Substitutions in a minibinder against a Roadblock/LAMTOR2 domain protein

The target was a Roadblock/LAMTOR2 domain-containing protein from Chloroflexota.

Target sequence: MPEYRVQVLEDILRRLHKSVDGLHGTVVVSIEGFVVAAYSGEGRSRTSNPVDSPQIAAMAAAIIALGERVLGRLARGEIDRILLDGTEGGIIVVPAGPEAAVATMVNKEAKLGLVMHELRRSSREVYKVLVRTAQEEKVR

Starting binder sequence: SEYNPPNMSPEENEEYHRIQRLVKELIKKAKEEVKKHGGDKEKAIDAYYAWKVYILANPGLSMEELREAYEEFLKKLEKI

All structures and binding effects were predicted by computer, not measured.

1. The binder received two substitutions, Y to H at position 49 and K to R at position 52. Both old residues touched target A65, and Y49 also lay against R69 and hydrogen-bonded to E68. Predicted binding was essentially unchanged, so the starting design remained the running best. H49 lost the hydrogen bond, but R52 formed a salt bridge with target E68, which may have compensated.

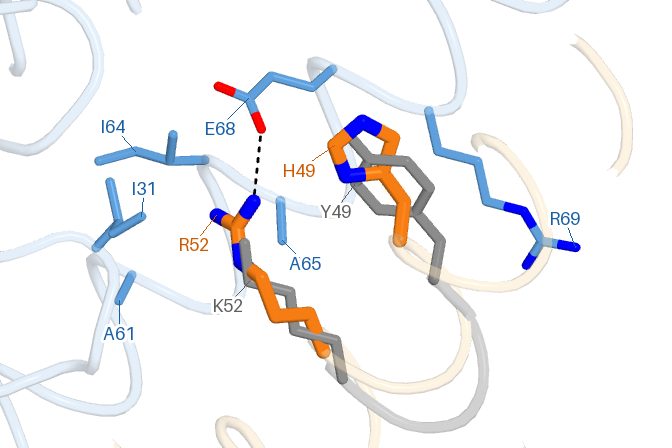
Y49H and K52R near target A65, E68 and R69, with old side chains gray, new ones orange and target residues blue. In every panel, a dashed line is a polar contact in that particular model; only those that persist from model to model count as bonds in the text.

2. This trial combined E to P at position 42 with A to E at position 57. Binder E42 made a salt bridge and a backbone hydrogen bond with target R69, while A57 grazed target A62. The pair came out about level in the prediction and was not kept. P42 had no lasting contact and E57 stayed marginal, suggesting that the E42 interactions were dispensable.

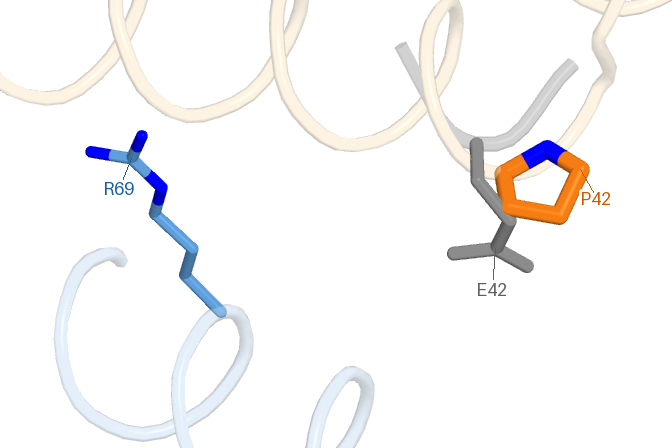
E42P beside target R69.

3. P to I at position 59 replaced a binder loop residue resting on target Q55 and A58. Predicted binding was reduced. The variant could not be placed reliably, so its contacts were unknown; proline's rigid ring may have helped shape the loop.

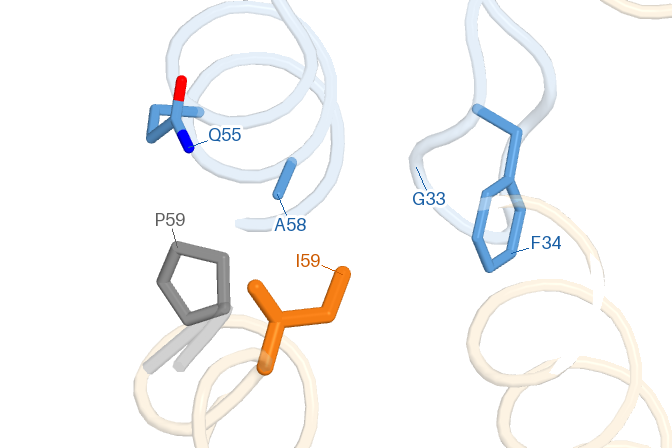
P59I laid onto the earlier pose, near target Q55 and A58.

4. In the binder's first helix, V to T at position 23 added a hydroxyl where valine touched target F34. The prediction hardly moved, and valine stayed. T23 still met the ring, probably because the two side chains have similar shapes.

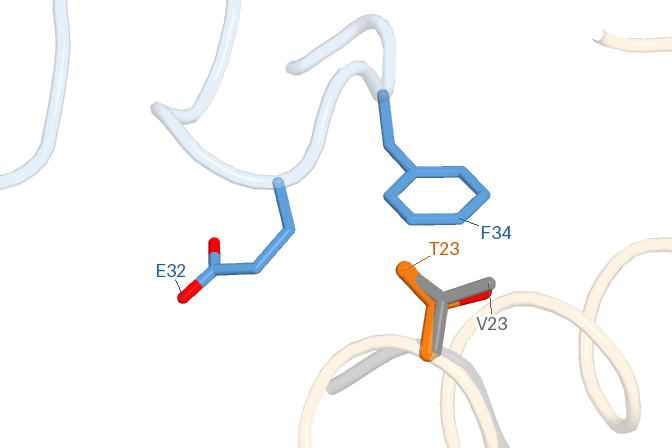
V23T near target E32 and F34.

5. One turn earlier, I to M at position 19 changed a residue that only skimmed target F34. The variant was predicted to bind more tightly and became the running best. M19 settled against F34, and a longer, unbranched side chain may fit this spot more easily.

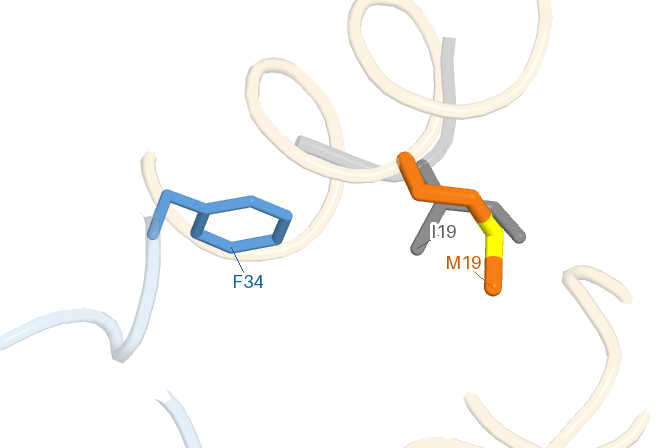
I19M beside target F34.

6. S to D at position 1 was paired with Q to E at position 20. Binder S1 touched target P2 and made a backbone hydrogen bond to R5, while binder Q20 lay on target F34. The pair came out ahead in the prediction, and both were carried forward. D1 now touched target E3 and made a backbone hydrogen bond to it, and E20 stayed on F34. Both added negative charge, but this trial could not separate their effects.

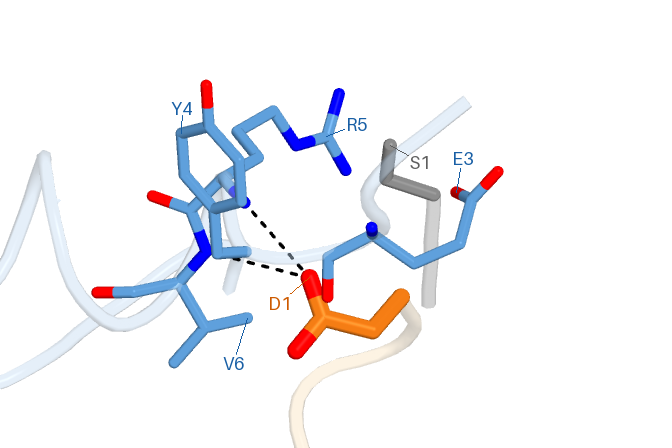
S1D near target E3, R5 and V6, with the old binder laid onto the new pose.

7. K to R at position 24 exchanged one positive side chain for another where lysine leaned on target E32. With predicted binding about the same, the running best stood. R24 also leaned on E32, so the two appeared interchangeable here.

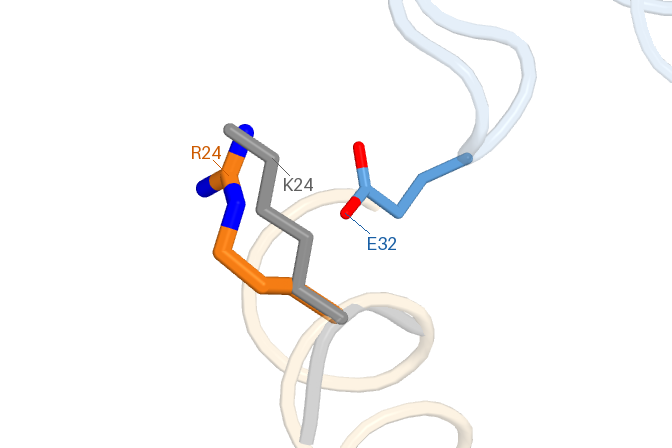
K24R beside target E32.

8. Y to L at position 16 came with L to E at position 56. Binder Y16 touched target F34 and P54 and hydrogen-bonded to the V35 backbone; binder L56 covered target E32, A61 and A62. The variant was expected to be a much weaker binder. No dependable pose emerged. Losing the tyrosine's ring and hydroxyl, putting an acid beside target E32, or both could have been responsible.

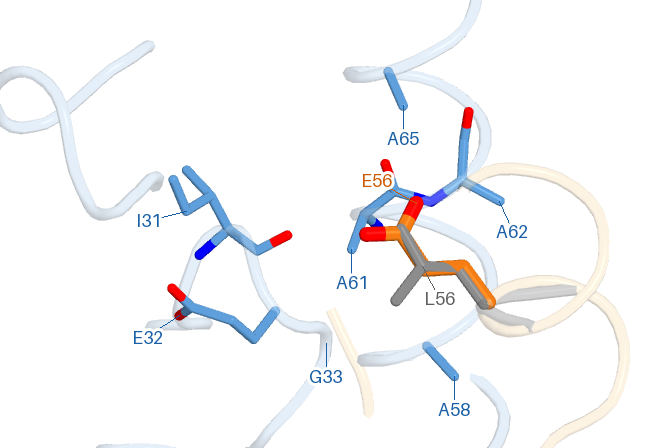
L56E laid onto the earlier pose, near target E32, A61 and A62.

9. E to Q at position 20 restored the starting residue where glutamate touched target F34, leaving binder D1 in place. This was expected to hurt binding. Q20 still touched F34, though binder Y3 lost contact with target V6. The comparison showed that E20 mattered on its own, perhaps through its charge, but the local contacts did not reveal how.

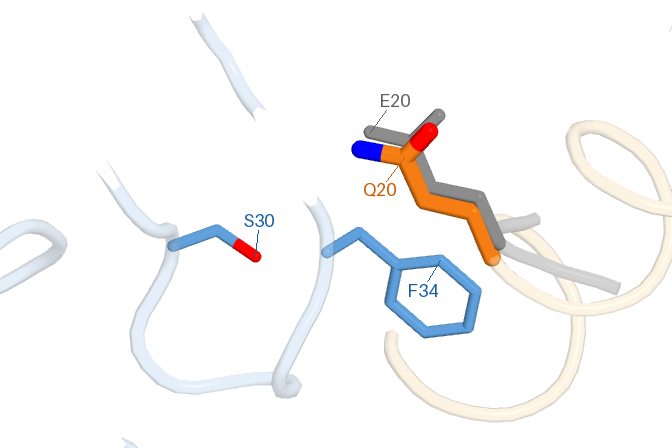
E20Q near target S30 and F34.

10. M to R at position 19 introduced a charge where methionine rested on target F34. The variant was roughly tied in the prediction, and methionine was retained. R19 only brushed F34, as isoleucine had, so contact with the ring could not fully explain methionine's earlier gain. Length and flexibility, which methionine and arginine share, may have counted.

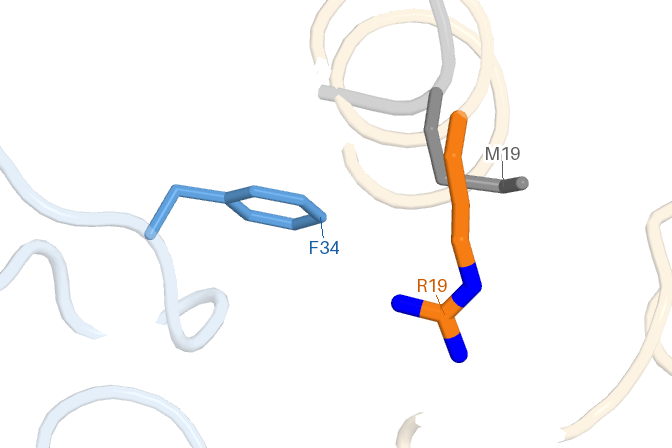
M19R beside target F34.

11. In the binder's second helix, D to L at position 46 replaced an aspartate that formed salt bridges with target R69 and R73. Predicted binding was sharply reduced, and the binder's placement became uncertain. Leucine cannot pair with arginine charges, which probably cost the interface an anchor.

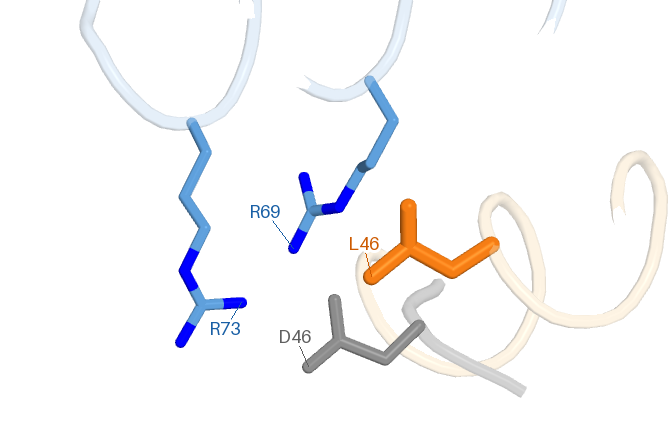
D46L laid onto the earlier pose, near target R69 and R73.

12. K to Y at position 24 was combined with D to K at position 46. Binder K24 touched target E32, and D46 bridged target R69 and R73. The pair came out far behind in the prediction. Y24 kept the E32 contact, but K46 scarcely reached R69, and binder Y49 lost its hydrogen bond to target E68. Given the previous trial, the missing acid was the likelier cause, possibly compounded by charge repulsion, although Y24 was not tested alone.

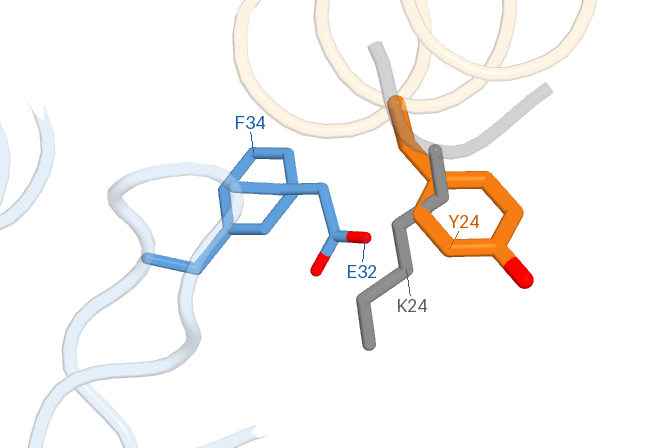
K24Y near target E32 and F34.

13. P to D at position 6 altered a binder loop residue with no consistent target contact. Predicted binding was largely unaffected, and proline stayed. D6 only grazed target D52 and P54, apparently too lightly to matter.

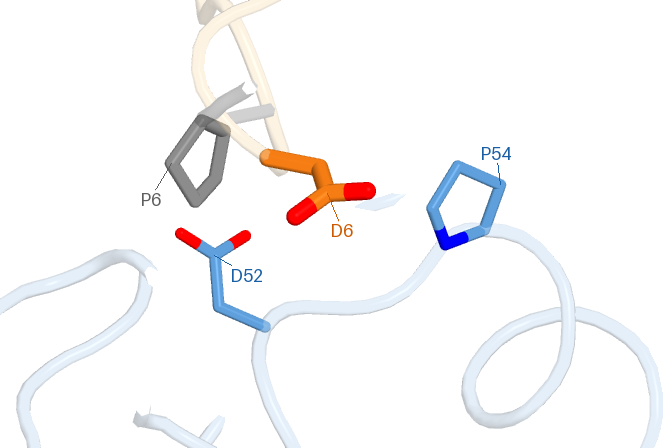
P6D near target D52 and P54.

14. I to K at position 27 accompanied Y to V at position 49. Binder I27 touched target E32, while Y49 spanned target A65, E68 and R69 and hydrogen-bonded to E68. The variant was predicted to bind more weakly. K27 gained salt bridges with target E32 and E99, but V49 reached only R69, and binder K52 and V53 lost target A65. The losses along the second helix may have outweighed the new charge pairs.

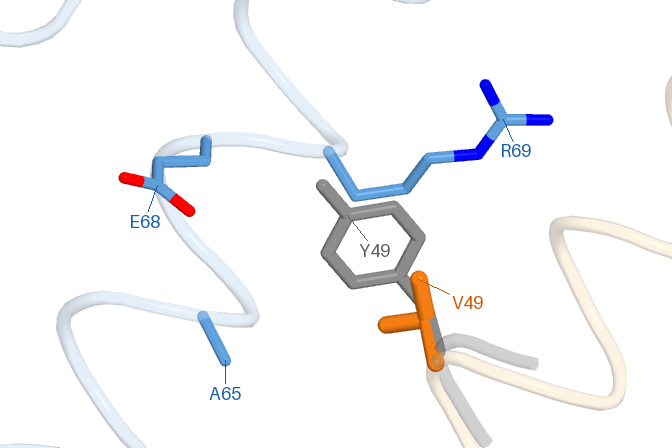
Y49V near target A65, E68 and R69.

15. Y to K at position 3 replaced a binder loop tyrosine lying across target V6 and the strand residues V35, V36 and A37. It came out behind in the prediction. K3 made only a glancing contact with target E3, suggesting that a charged chain could not replace a ring on this nonpolar patch.

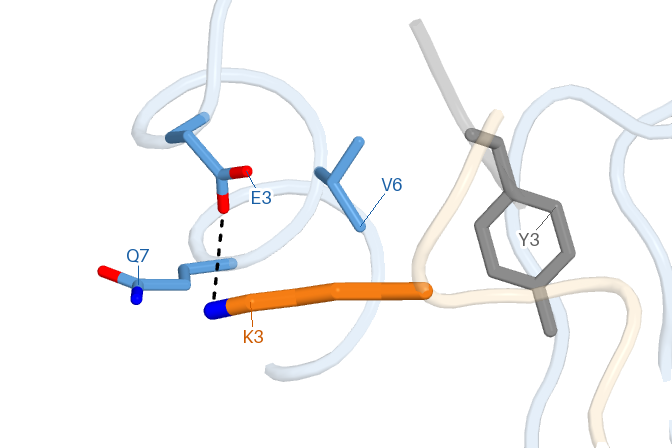
Y3K near target E3, V6 and Q7, with the old binder laid onto the new pose.

16. In the same loop, P to F at position 5 replaced a proline that touched only target P54. Predicted binding was greatly improved, making this the running best. F5 spread over target V35, D52, S53 and P54, and binder P6 gained contact with target R46. The larger ring probably covered surface that proline could not reach.

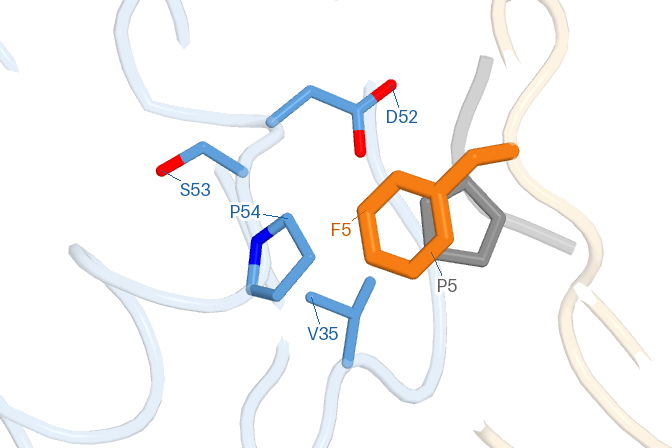
P5F near target V35, D52, S53 and P54.

17. L to Y at position 56 enlarged the binder side chain seated on target E32, A61 and A62. The result was expected to be a weaker binder. Y56 kept those contacts, reached target A65 and hydrogen-bonded to the I31 backbone. However, binder I27 lost target E32 and binder K52 lost A65, so the extra bulk may have disturbed its neighbors' fit.

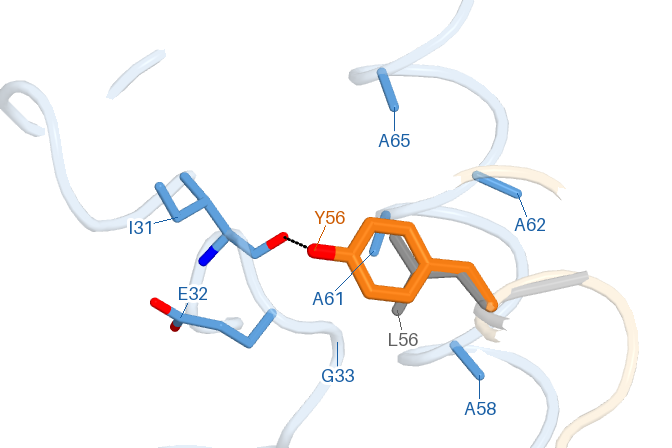
L56Y near target I31, E32, A61, A62 and A65.

18. Y to M at position 49 replaced, this time alone, the tyrosine that touched target A65 and R69 and hydrogen-bonded to E68. The variant was predicted to bind much more weakly. M49 kept A65 and R69 but lost E68, and binder V53 lost A65. A polar link to E68 seemed important: among the variants at this position, only the one with R52 supplying such a link had held level.

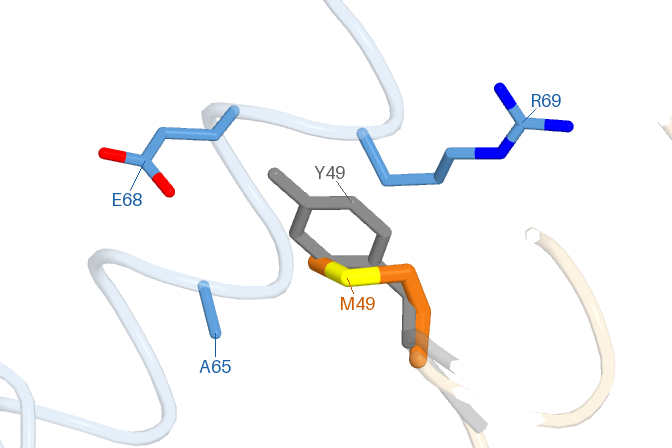
Y49M near target A65, E68 and R69.

19. E to K at position 20 reversed the charge of a binder residue resting on target F34. Predicted binding was reduced. K20 still touched F34, but binder M19 no longer did. Since glutamine had also fallen behind, negative charge appeared preferred here, although no salt bridge accounted for it.

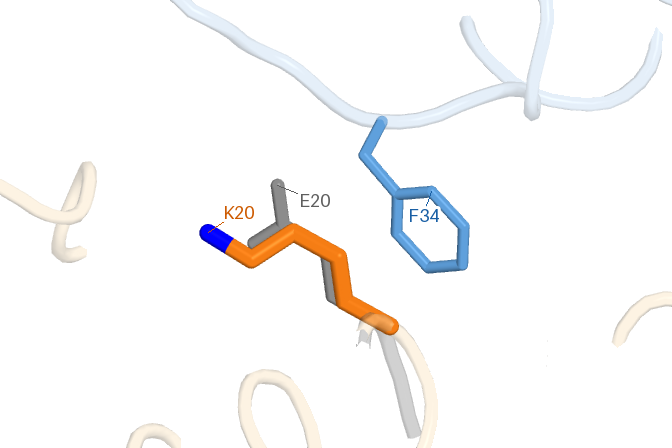
E20K beside target F34.

The overall best design came from trial 16 and carried S to D at position 1, P to F at position 5, I to M at position 19 and Q to E at position 20. It was expected to be a much stronger binder than the start, and its interface was modelled with confidence.

Final binder sequence: DEYNFPNMSPEENEEYHRMERLVKELIKKAKEEVKKHGGDKEKAIDAYYAWKVYILANPGLSMEELREAYEEFLKKLEKI

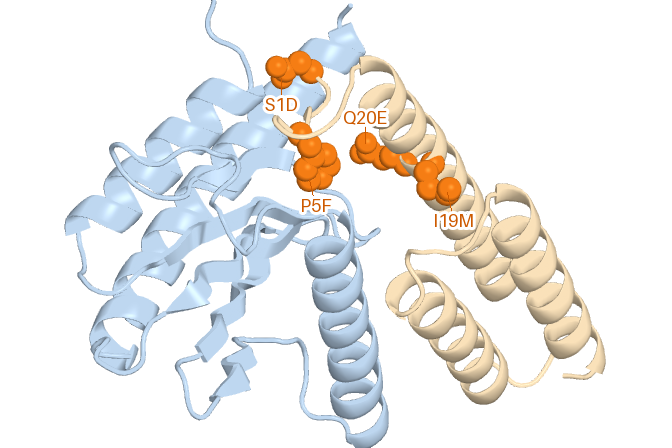
The final complex, with the target pale blue, the binder pale orange and the substituted side chains as orange spheres.

The predictions favored aromatic rings at binder positions 3 and 5, covering the target strand around V35 and the surface from D52 to P54. Around target F34, they favored a long, flexible side chain at binder position 19 and glutamate at 20, and accepted valine or threonine at 23. Binder Y16 also lay there, though it was never changed alone. Against the target helix, they favored an acid at binder position 46 for R69 and R73, tyrosine at 49 for E68, leucine at 56 for A61 and A62, and proline at 59 for Q55 and A58.

They argued against lysine at binder positions 3 and 20, losing the acid at 46, extra bulk at 56, and leaving target E68 without a polar partner. New hydrogen bonds or salt bridges brought no predicted benefit when existing contacts were lost alongside them.